The starting design was a 126-residue nanobody that rested mainly on a helical stretch of its target, an SRPBCC domain-containing protein from the green algal family Scenedesmaceae. The target sequence may be just one domain of that protein.

Target: MISTVCKIDTELVIPASPAQVWSVFGDFANWGQWNDFMVLPITPSTVGKNCRVLFHLDGGCIKRSVHDPEIMVLDKDRELRWKDYRGAIFSQFFRGSHWYVLQPLPNGHTRFVHGAEMMGLAIPFLGATMRATLQGYKRFNQALADEVVFRCKRQAGKRAVA

Starting design: QVQLVESGGGLVQAGGSLRLSCAASGRTFRLKAVGWFRQAQGKEREFVATIIFSDGSTYYTNSVKGRFTISRDDATNTVYLQMNSLKPEDTAIYYCAAANSDDTEDYTNPDEYRYWGQGTQVTVSS

Predicted complex (target, then binder):
Amino acid sequence: MISTVCKIDTELVIPASPAQVWSVFGDFANWGQWNDFMVLPITPSTVGKNCRVLFHLDGGCIKRSVHDPEIMVLDKDRELRWKDYRGAIFSQFFRGSHWYVLQPLPNGHTRFVHGAEMMGLAIPFLGATMRATLQGYKRFNQALADEVVFRCKRQAGKRAVA
Amino acid sequence: QVQLVESGGGLVQAGGSLRLSCAASGRTFRLKAVGWFRQAQGKEREFVATIIFSDGSTYYTNSVKGRFTISRDDATNTVYLQMNSLKPEDTAIYYCAAANSDDTEDYTNPDEYRYWGQGTQVTVSS
């Protein structure tokens, strides 16, 4: 049986608090300063409104893709979630949701959960694109962690000198 | 996002000269400064020189003033460190580093530099 559902699940522990992670992640206009996979030409603002996401893919036939998903969750320090639903006919071929969840850990660190679920009749034909998307998520996660760690070290160094 | 590659290191006799190069690639338009740091064996990484891109200001640690010159070639995204009158105590691994923060107060502090090269060895023999 051919699957019409593709799930992507990634996670990474970032040695910083959820607020510290969100200070980088939640600065949506500046994602391009630290990652090369994904930028937000129209930033998330309010649940129920759309943002614009531009993906740079390193593989498959699709090199760039642009989506205008609707914001479903925008909870500071906790979660960003959106869905891509483009009317009843197109969404039978492709629809999806995409989430970023900051889970506090007992040691004060953050488990950054970054996932997606894509569905529809086109999914069986998008294997290379889905694999490129998974790799892009992993690069995004690591770039976020690296930027957060740098900013935390920089702030600690400033306090020690002052 | 930014890659820094150092070159120009090597073995030189005391009194000699070397020119180090730091080639920057990737998303370089936000870089605010490029500096050189060095680390001798068994010692902490120490500041050598930096150039500020906004106004071309340069800063040097006291032990290299008058001997080392930092410069920038905007056309090639390359920063140079001209090292003259080299001494055995200049022996170290030299690292290129780049800062992209708008609010840097102390360019001698390595924690202000986001991106780092892998380093190039400079050895000055007596």
């Amino acid at each position: 049986m051919i699957s019409t559902v593709c799930k992507i699940d990634t996670e990474l522990v970032i040695p910083a608090s959820p607020a510290q992670v969100w200070s980088v992640f939640g600065d949506f206009a500046n994602w391009g300063q630290w990652n090369d996979f994904m930028v937000l030409p129209i930033t998330p603002s309010t649940v129920g409104k759309n943002c614009r996401v531009l993906f740079h893919l390193d593989g498959g036939c699709i090199k760039r893709s642009v989506h205008d998903p609707e914001i479903m969750v925008l909870d500071k320090d906790r979660e960003l979630r959106w869905k891509d639903y483009r009317g009843a006919i197109f969404s039978q071929f492709f629809r999806g949701s995409h989430w970023y969840v900051l889970q506090p850990l007992p040691n004060g660190h953050t488990r950054f959960v970054h996932g997606a679920e894509m569905m529809g009749l086109a999914i069986p034909f998008l294997g290379a694109t889905m694999r490129a998307t998974l790799q892009g998520y992993k690069r995004f996660n690591q770039a976020l962690a690296d930027e957060v760690v740098f900013r935390c070290k920089r702030q600690a160094g400033k306090r020690a000198v002052a | 996002q930014v890659q820094l590659v150092e070159s120009g290191g090597g073995l030189v006799q005391a009194g000699g000269s070397l020119r180090l190069s730091c080639a920057a690639s990737g998303r370089t338009f936000r870089l605010k400064a490029v500096g050189w740091f060095r680390q001798a064996q068994g010692k902490e990484r120490e500041f050598v020189a930096t150039i500020i891109f906004s106004d071309g200001s340069t800063y040097y640690t006291n032990s290299v003033k008058g001997r080392f010159t930092i410069s920038r070639d905007d056309a090639t995204n390359t920063v140079y460190l001209q090292m003259n009158s080299l001494k055995p105590e200049d022996t170290a691994i030299y690292y290129c580093a780049a800062a992209n923060s708008d609010d840097t107060e102390d360019y001698t502090n390595p924690d202000e530099y986001r991106y780092w090269g892998q380093g190039t060895q400079v050895t000055v023999s007596s």

Residues are numbered sequentially along each chain, not by an antibody scheme. Every structure and change in binding described here was computed, and none was measured.

The binder's CDR3 met the helical stretch through charged side chains. D103 formed salt bridges with the target's R154 and K158, E112 both paired with and leaned on R154, and R114 paired with the target's E147 while lying against F150. At a second patch, the binder's Q1 hydrogen-bonded to the backbone of target residues G32 and N35 and touched W34. From CDR1, R27 also bonded to the G32 backbone, and R30 rested on the target's Q33. Each mutant was compared with its parent, the best design up to that point, and all mutations were in the binder.

The first mutant combined S101N, T104Y and Y113F in CDR3 and ranked far lower than the parent. The original residues had only grazed the target: S101 at F150 and R154, T104 at R154, and Y113 at F150. The mutant could not be placed with confidence, so the loss could not be traced to any one mutation.

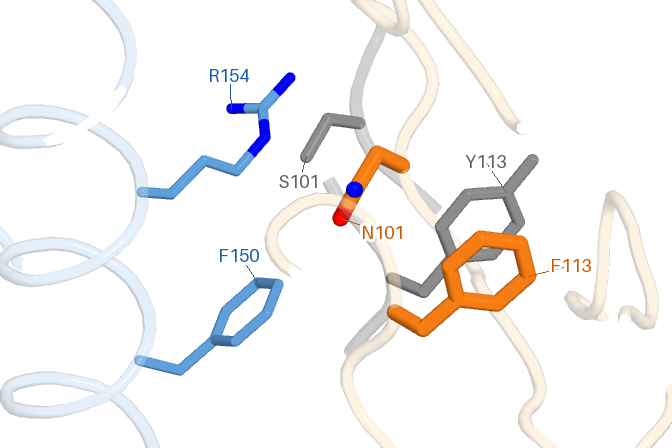
S101N and Y113F near target residues F150 and R154, with old side chains in gray, new ones in orange and the target's residues in blue. Throughout, dashed lines are the polar contacts of just the one model drawn; the text goes by what most predictions agree on, which may be fewer bonds.

A33S in CDR1, together with S101G and D106Y in CDR3, was predicted to bind much worse. Neither A33 nor D106 had held a steady contact with the target, and S101 had only a marginal one, yet no reliable pose emerged. A change in loop shape was possible, since glycine adds backbone freedom, but the contacts offered no explanation.

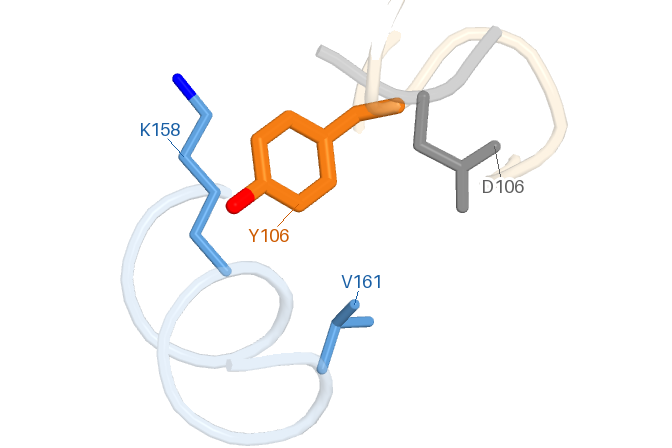
D106Y, shown with the target's K158 and V161.

R30L alone left the ranking about where it was. Leucine lay against the target's Q33 as arginine had, suggesting that this contact did not need a positive charge. Elsewhere, the binder's D103 lost its salt bridge to K158. The parent was kept.

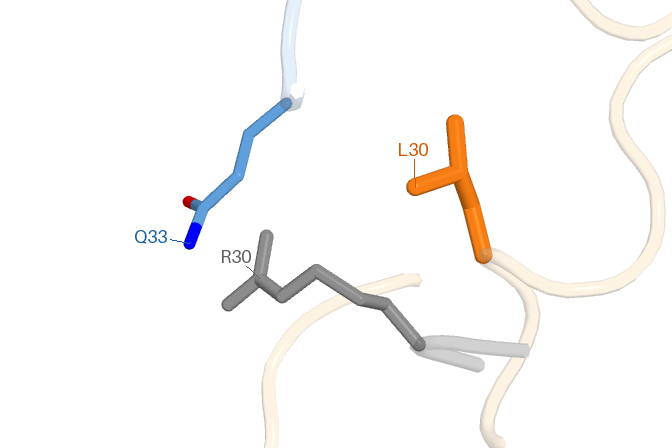
R30L beside the target's Q33.

When R30L was joined by S101E and R114Y, the mutant underperformed badly in silico and had no dependable pose. Because R30L had been harmless alone, suspicion fell on the CDR3 pair. Tyrosine could not reproduce the salt bridge from R114 to the target's E147, and glutamate added negative charge to the same region, though the two effects were not separated.

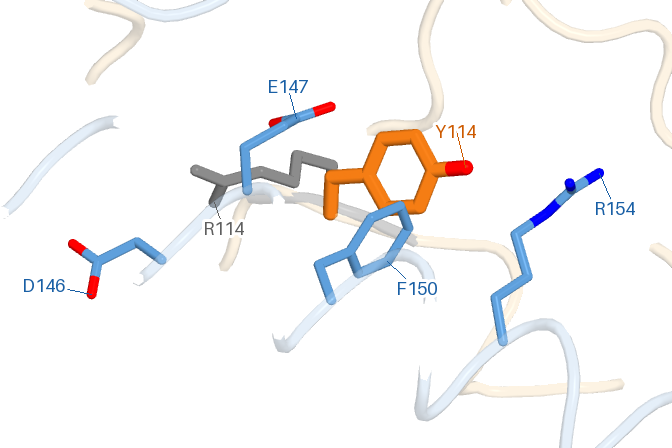
R114Y laid onto the parent's pose, with target residues D146, E147, F150 and R154.

D111Y, in CDR3, made no appreciable difference to predicted binding. The aspartate had skimmed the target's F150, K153, R154 and G157, whereas the tyrosine settled against G157. Glycine leaves a helix surface open to a flat ring, but the new contact came with the loss of the bridge from the binder's D103 to K158. The starting design remained the parent.

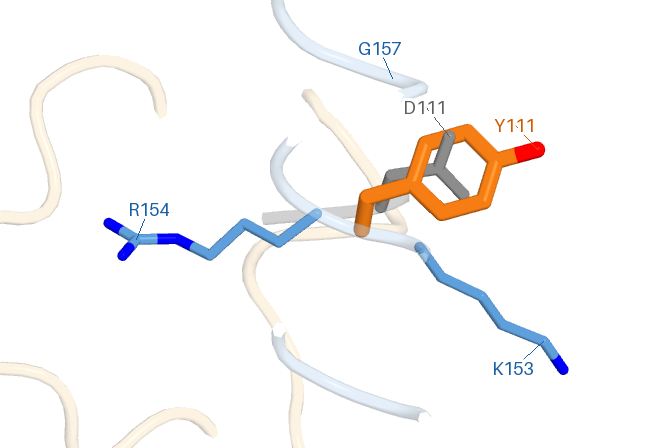
D111Y with the target's K153, R154 and G157.

The combination of N100V, S101Y and D111Y was predicted to bind far better and became the new parent. Where serine had hardly reached the target, Y101 packed against F150 and R154 and hydrogen-bonded to E147. Tyrosine suits such a site, offering a ring to aromatic and arginine side chains and a hydroxyl to a carboxylate. Y111 again covered G157, while V100, like the asparagine before it, made no steady contact. The target's K158 switched partners from D103 to E112. Y101 was the most visible addition, but this mutant alone could not apportion the credit.

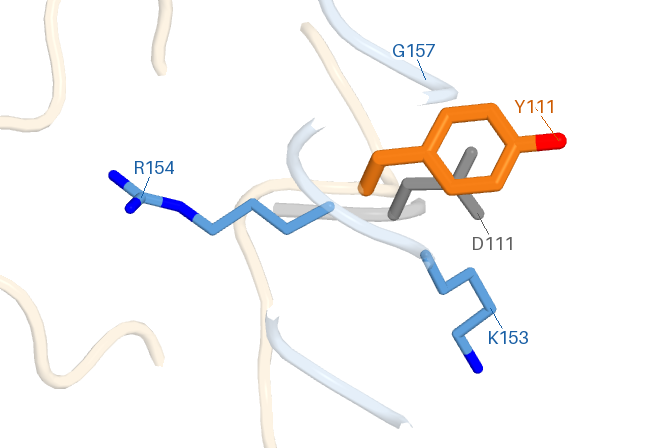
D111Y in the triple mutant, near target residues K153, R154 and G157.

With D103E, D106T and Y113I, the design was much less likely to bind, by the model, and its position became uncertain. D103 had paired with the target's R154, while D106 and Y113 had only brushed V161 and F150, respectively. Keeping the charge at 103 was not enough in this combination, although the longer acid was not necessarily at fault.

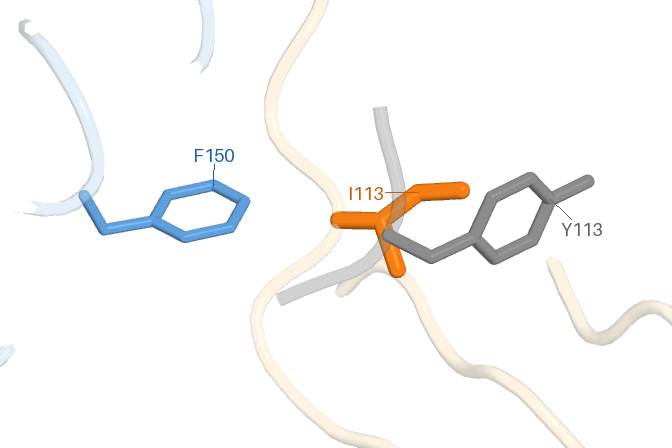
Y113I laid onto the parent's pose beside the target's F150.

The reversion Y111D ranked lower than the parent. Packing on the target's G157 gave way to the aspartate's former glancing contacts, and the binder's E112 lost its bridge to K158. The tyrosine, neutral when added to the starting design, thus contributed in the company of V100 and Y101, perhaps because they helped set the loop against the helix. Y111 was retained.

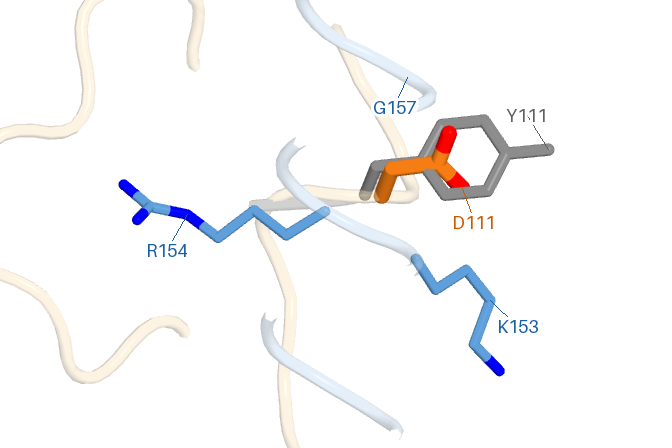
Y111D with the target's K153, R154 and G157.

A mutant carrying Y101G, D103S and E112Q fell far down the ranking and yielded no trustworthy pose. It removed the ring that had engaged the target's E147, F150 and R154, along with both acids that had paired with R154, one of which also held K158. Stripping so many partners from one arginine was a plausible cause.

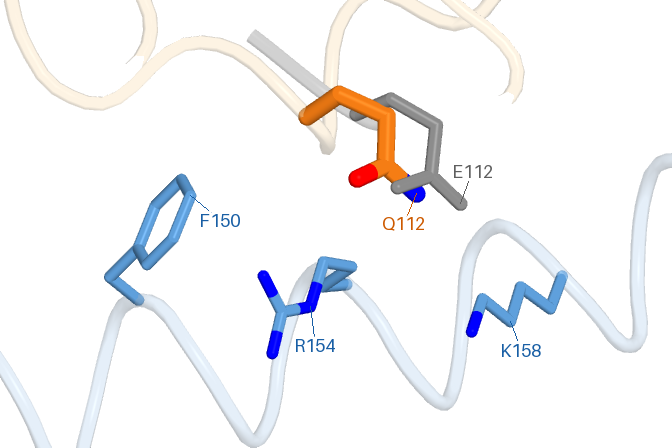
E112Q near target residues F150, R154 and K158.

Y101W, E112W and R114Y together also underperformed by a wide margin in silico, leaving the binding mode unresolved. The mutations took away the hydroxyl and the positive charge that had met the target's E147, and the acid that had met R154 and K158. Larger or additional rings apparently could not stand in for this set of polar contacts, and may have crowded the site.

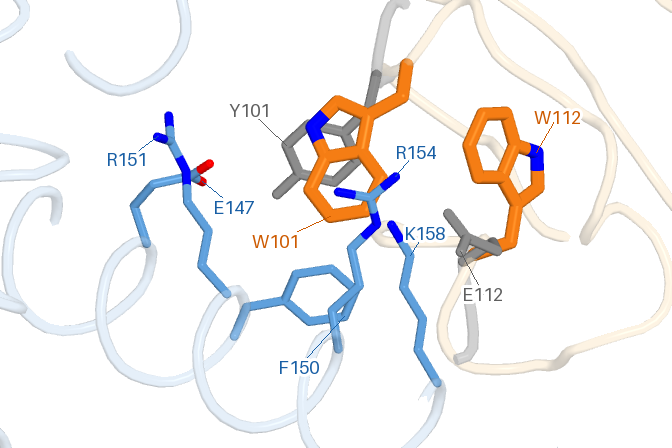
Y101W and E112W laid onto the parent's pose, with target residues E147, F150, R151, R154 and K158.

R30L, now made in the parent with the remodelled CDR3, was predicted to bind better and was carried forward. Here arginine had both rested on the target's Q33 and hydrogen-bonded to its backbone, and leucine kept only the packing. The contacts did not explain the gain. As the same mutation had been neutral earlier, its value appeared to depend on the rest of the binder.

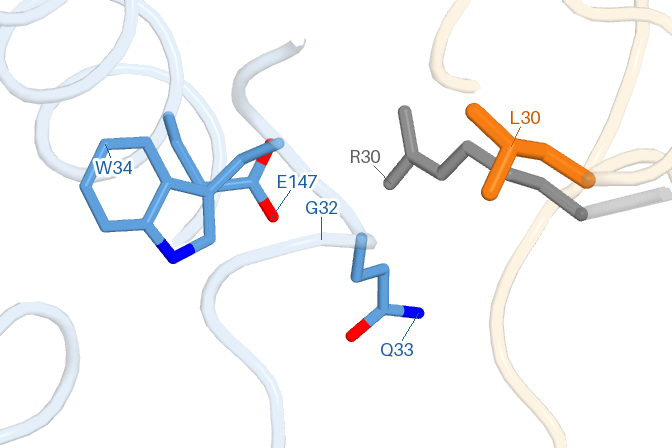
R30L with the target's G32, Q33, W34 and E147.

V34T in CDR1, I52R in CDR2 and T104V in CDR3 gave a mutant that ranked below this new parent. Positions 34 and 52 had no steady target contact before or after, and 104 still only grazed R154. The binder's Y101 even gained a hydrogen bond to the target's R151. The cost may have lain within the nanobody, where two hydrophobic residues had become polar or charged.

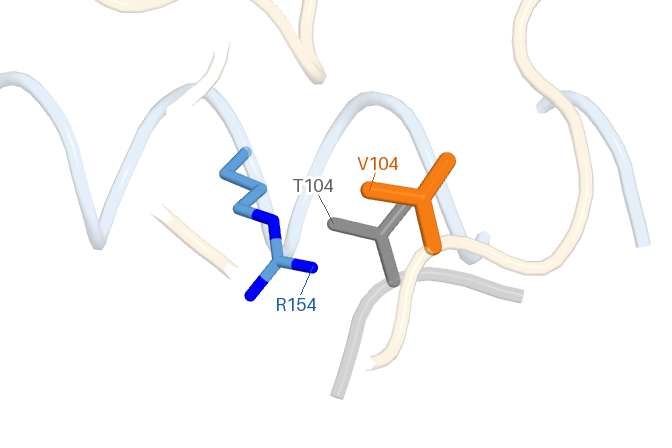
T104V in the triple mutant, beside the target's R154.

E112Q by itself made binding less likely, by the model. In this parent, the glutamate had packed on the target's R154 and formed a salt bridge with it. Glutamine hydrogen-bonded to R154 and lay against both R154 and K158, and the binder's T104 added another hydrogen bond to R154. These neutral contacts did not make up the difference, which suggested that the negative charge itself mattered.

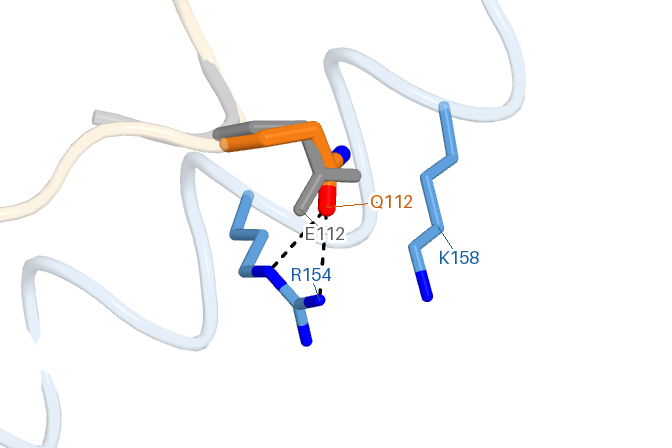
E112Q with the target's R154 and K158.

The single mutation D103R was predicted to bind far worse, and the model found no convincing pose for it. An aspartate that had paired with the target's R154 became a larger residue of the same charge as R154. Lost attraction and added repulsion were the likely reasons.

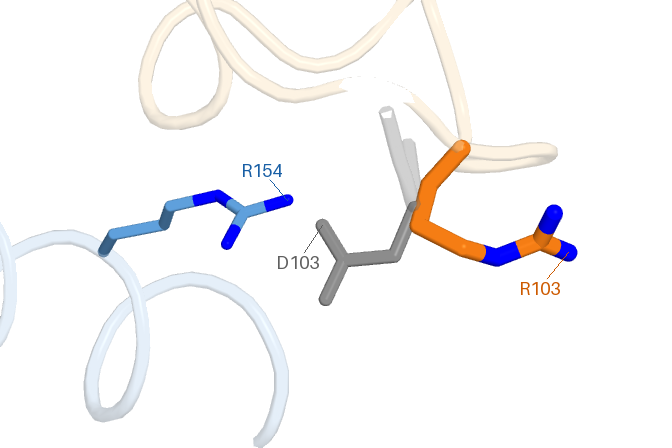
D103R laid onto the parent's pose beside the target's R154.

T104V on its own ranked about level with the parent, which was kept. Valine, similar to threonine in shape, made the same faint contact with the target's R154, although the binder's E112 no longer packed on that arginine. The hydroxyl seemed dispensable, pointing to V34T, I52R or the combination as the source of the earlier triple mutant's loss.

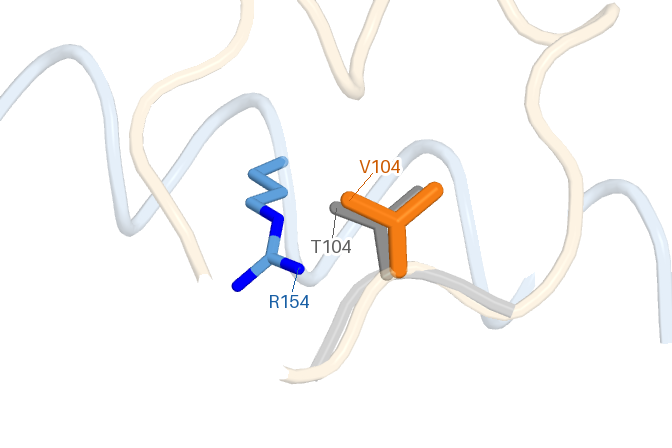
T104V as a single mutation, beside the target's R154.

Y101Q underperformed the parent in silico. Glutamine still lay against the target's R154 but lost both the packing on F150 and the hydrogen bond to E147, and a contact gained between the binder's Q1 and the target's W34 did not compensate. This isolated a contribution from Y101, probably through its ring, its hydroxyl or both.

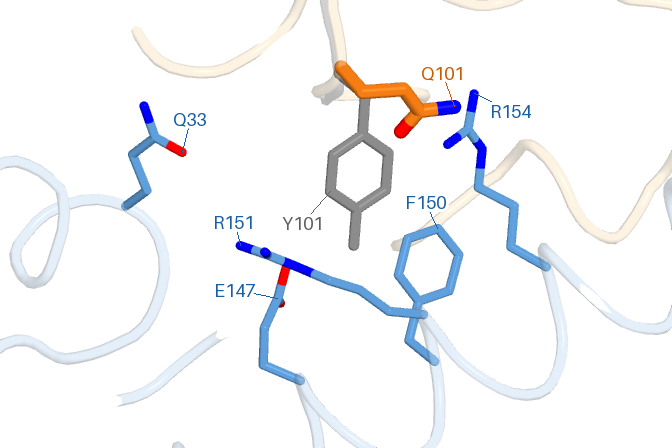
Y101Q among target residues Q33, E147, F150, R151 and R154.

The best design overall carried R30L, N100V, S101Y and D111Y. It ranked far higher than the starting design, and its predicted interface was of moderate confidence.

Final design: QVQLVESGGGLVQAGGSLRLSCAASGRTFLLKAVGWFRQAQGKEREFVATIIFSDGSTYYTNSVKGRFTISRDDATNTVYLQMNSLKPEDTAIYYCAAAVYDDTEDYTNPYEYRYWGQGTQVTVSS

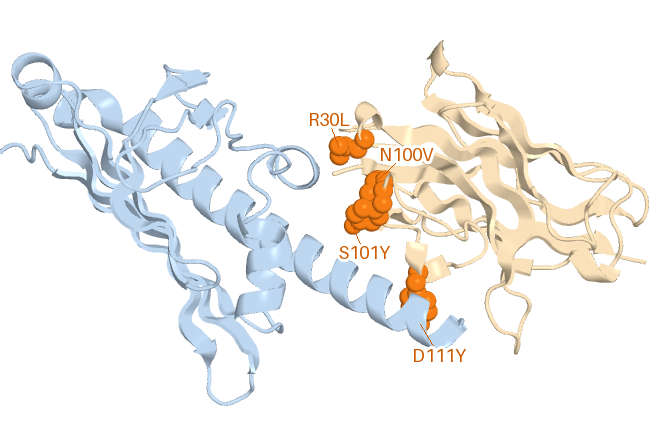
The final complex, with the target in pale blue, the binder in pale orange and the side chains that differ from the start as orange spheres.

On this target, the predictions favored a binder that surrounded R154 with two acids, D103 and E112, and a tyrosine at 101 that also reached the target's F150 and E147. The binder's R114 supplied a second partner for both F150 and E147, though it was never mutated alone. A tyrosine at 111 over the target's G157 helped once V100 and Y101 were present, and the separate role of V100 remained unknown. At the smaller patch, the binder's R27 held the G32 backbone and touched D36, while leucine at 30 matched or outperformed arginine against Q33. Position 104 accepted either threonine or valine.

The predictions disfavored reversing the charge at 103, neutralizing 112, and replacing Y101 with glutamine or Y111 with aspartate. They also went against exchanging several of the polar contacts for bulky rings at once, and gave reason for caution with residues that made little or no contact with the target.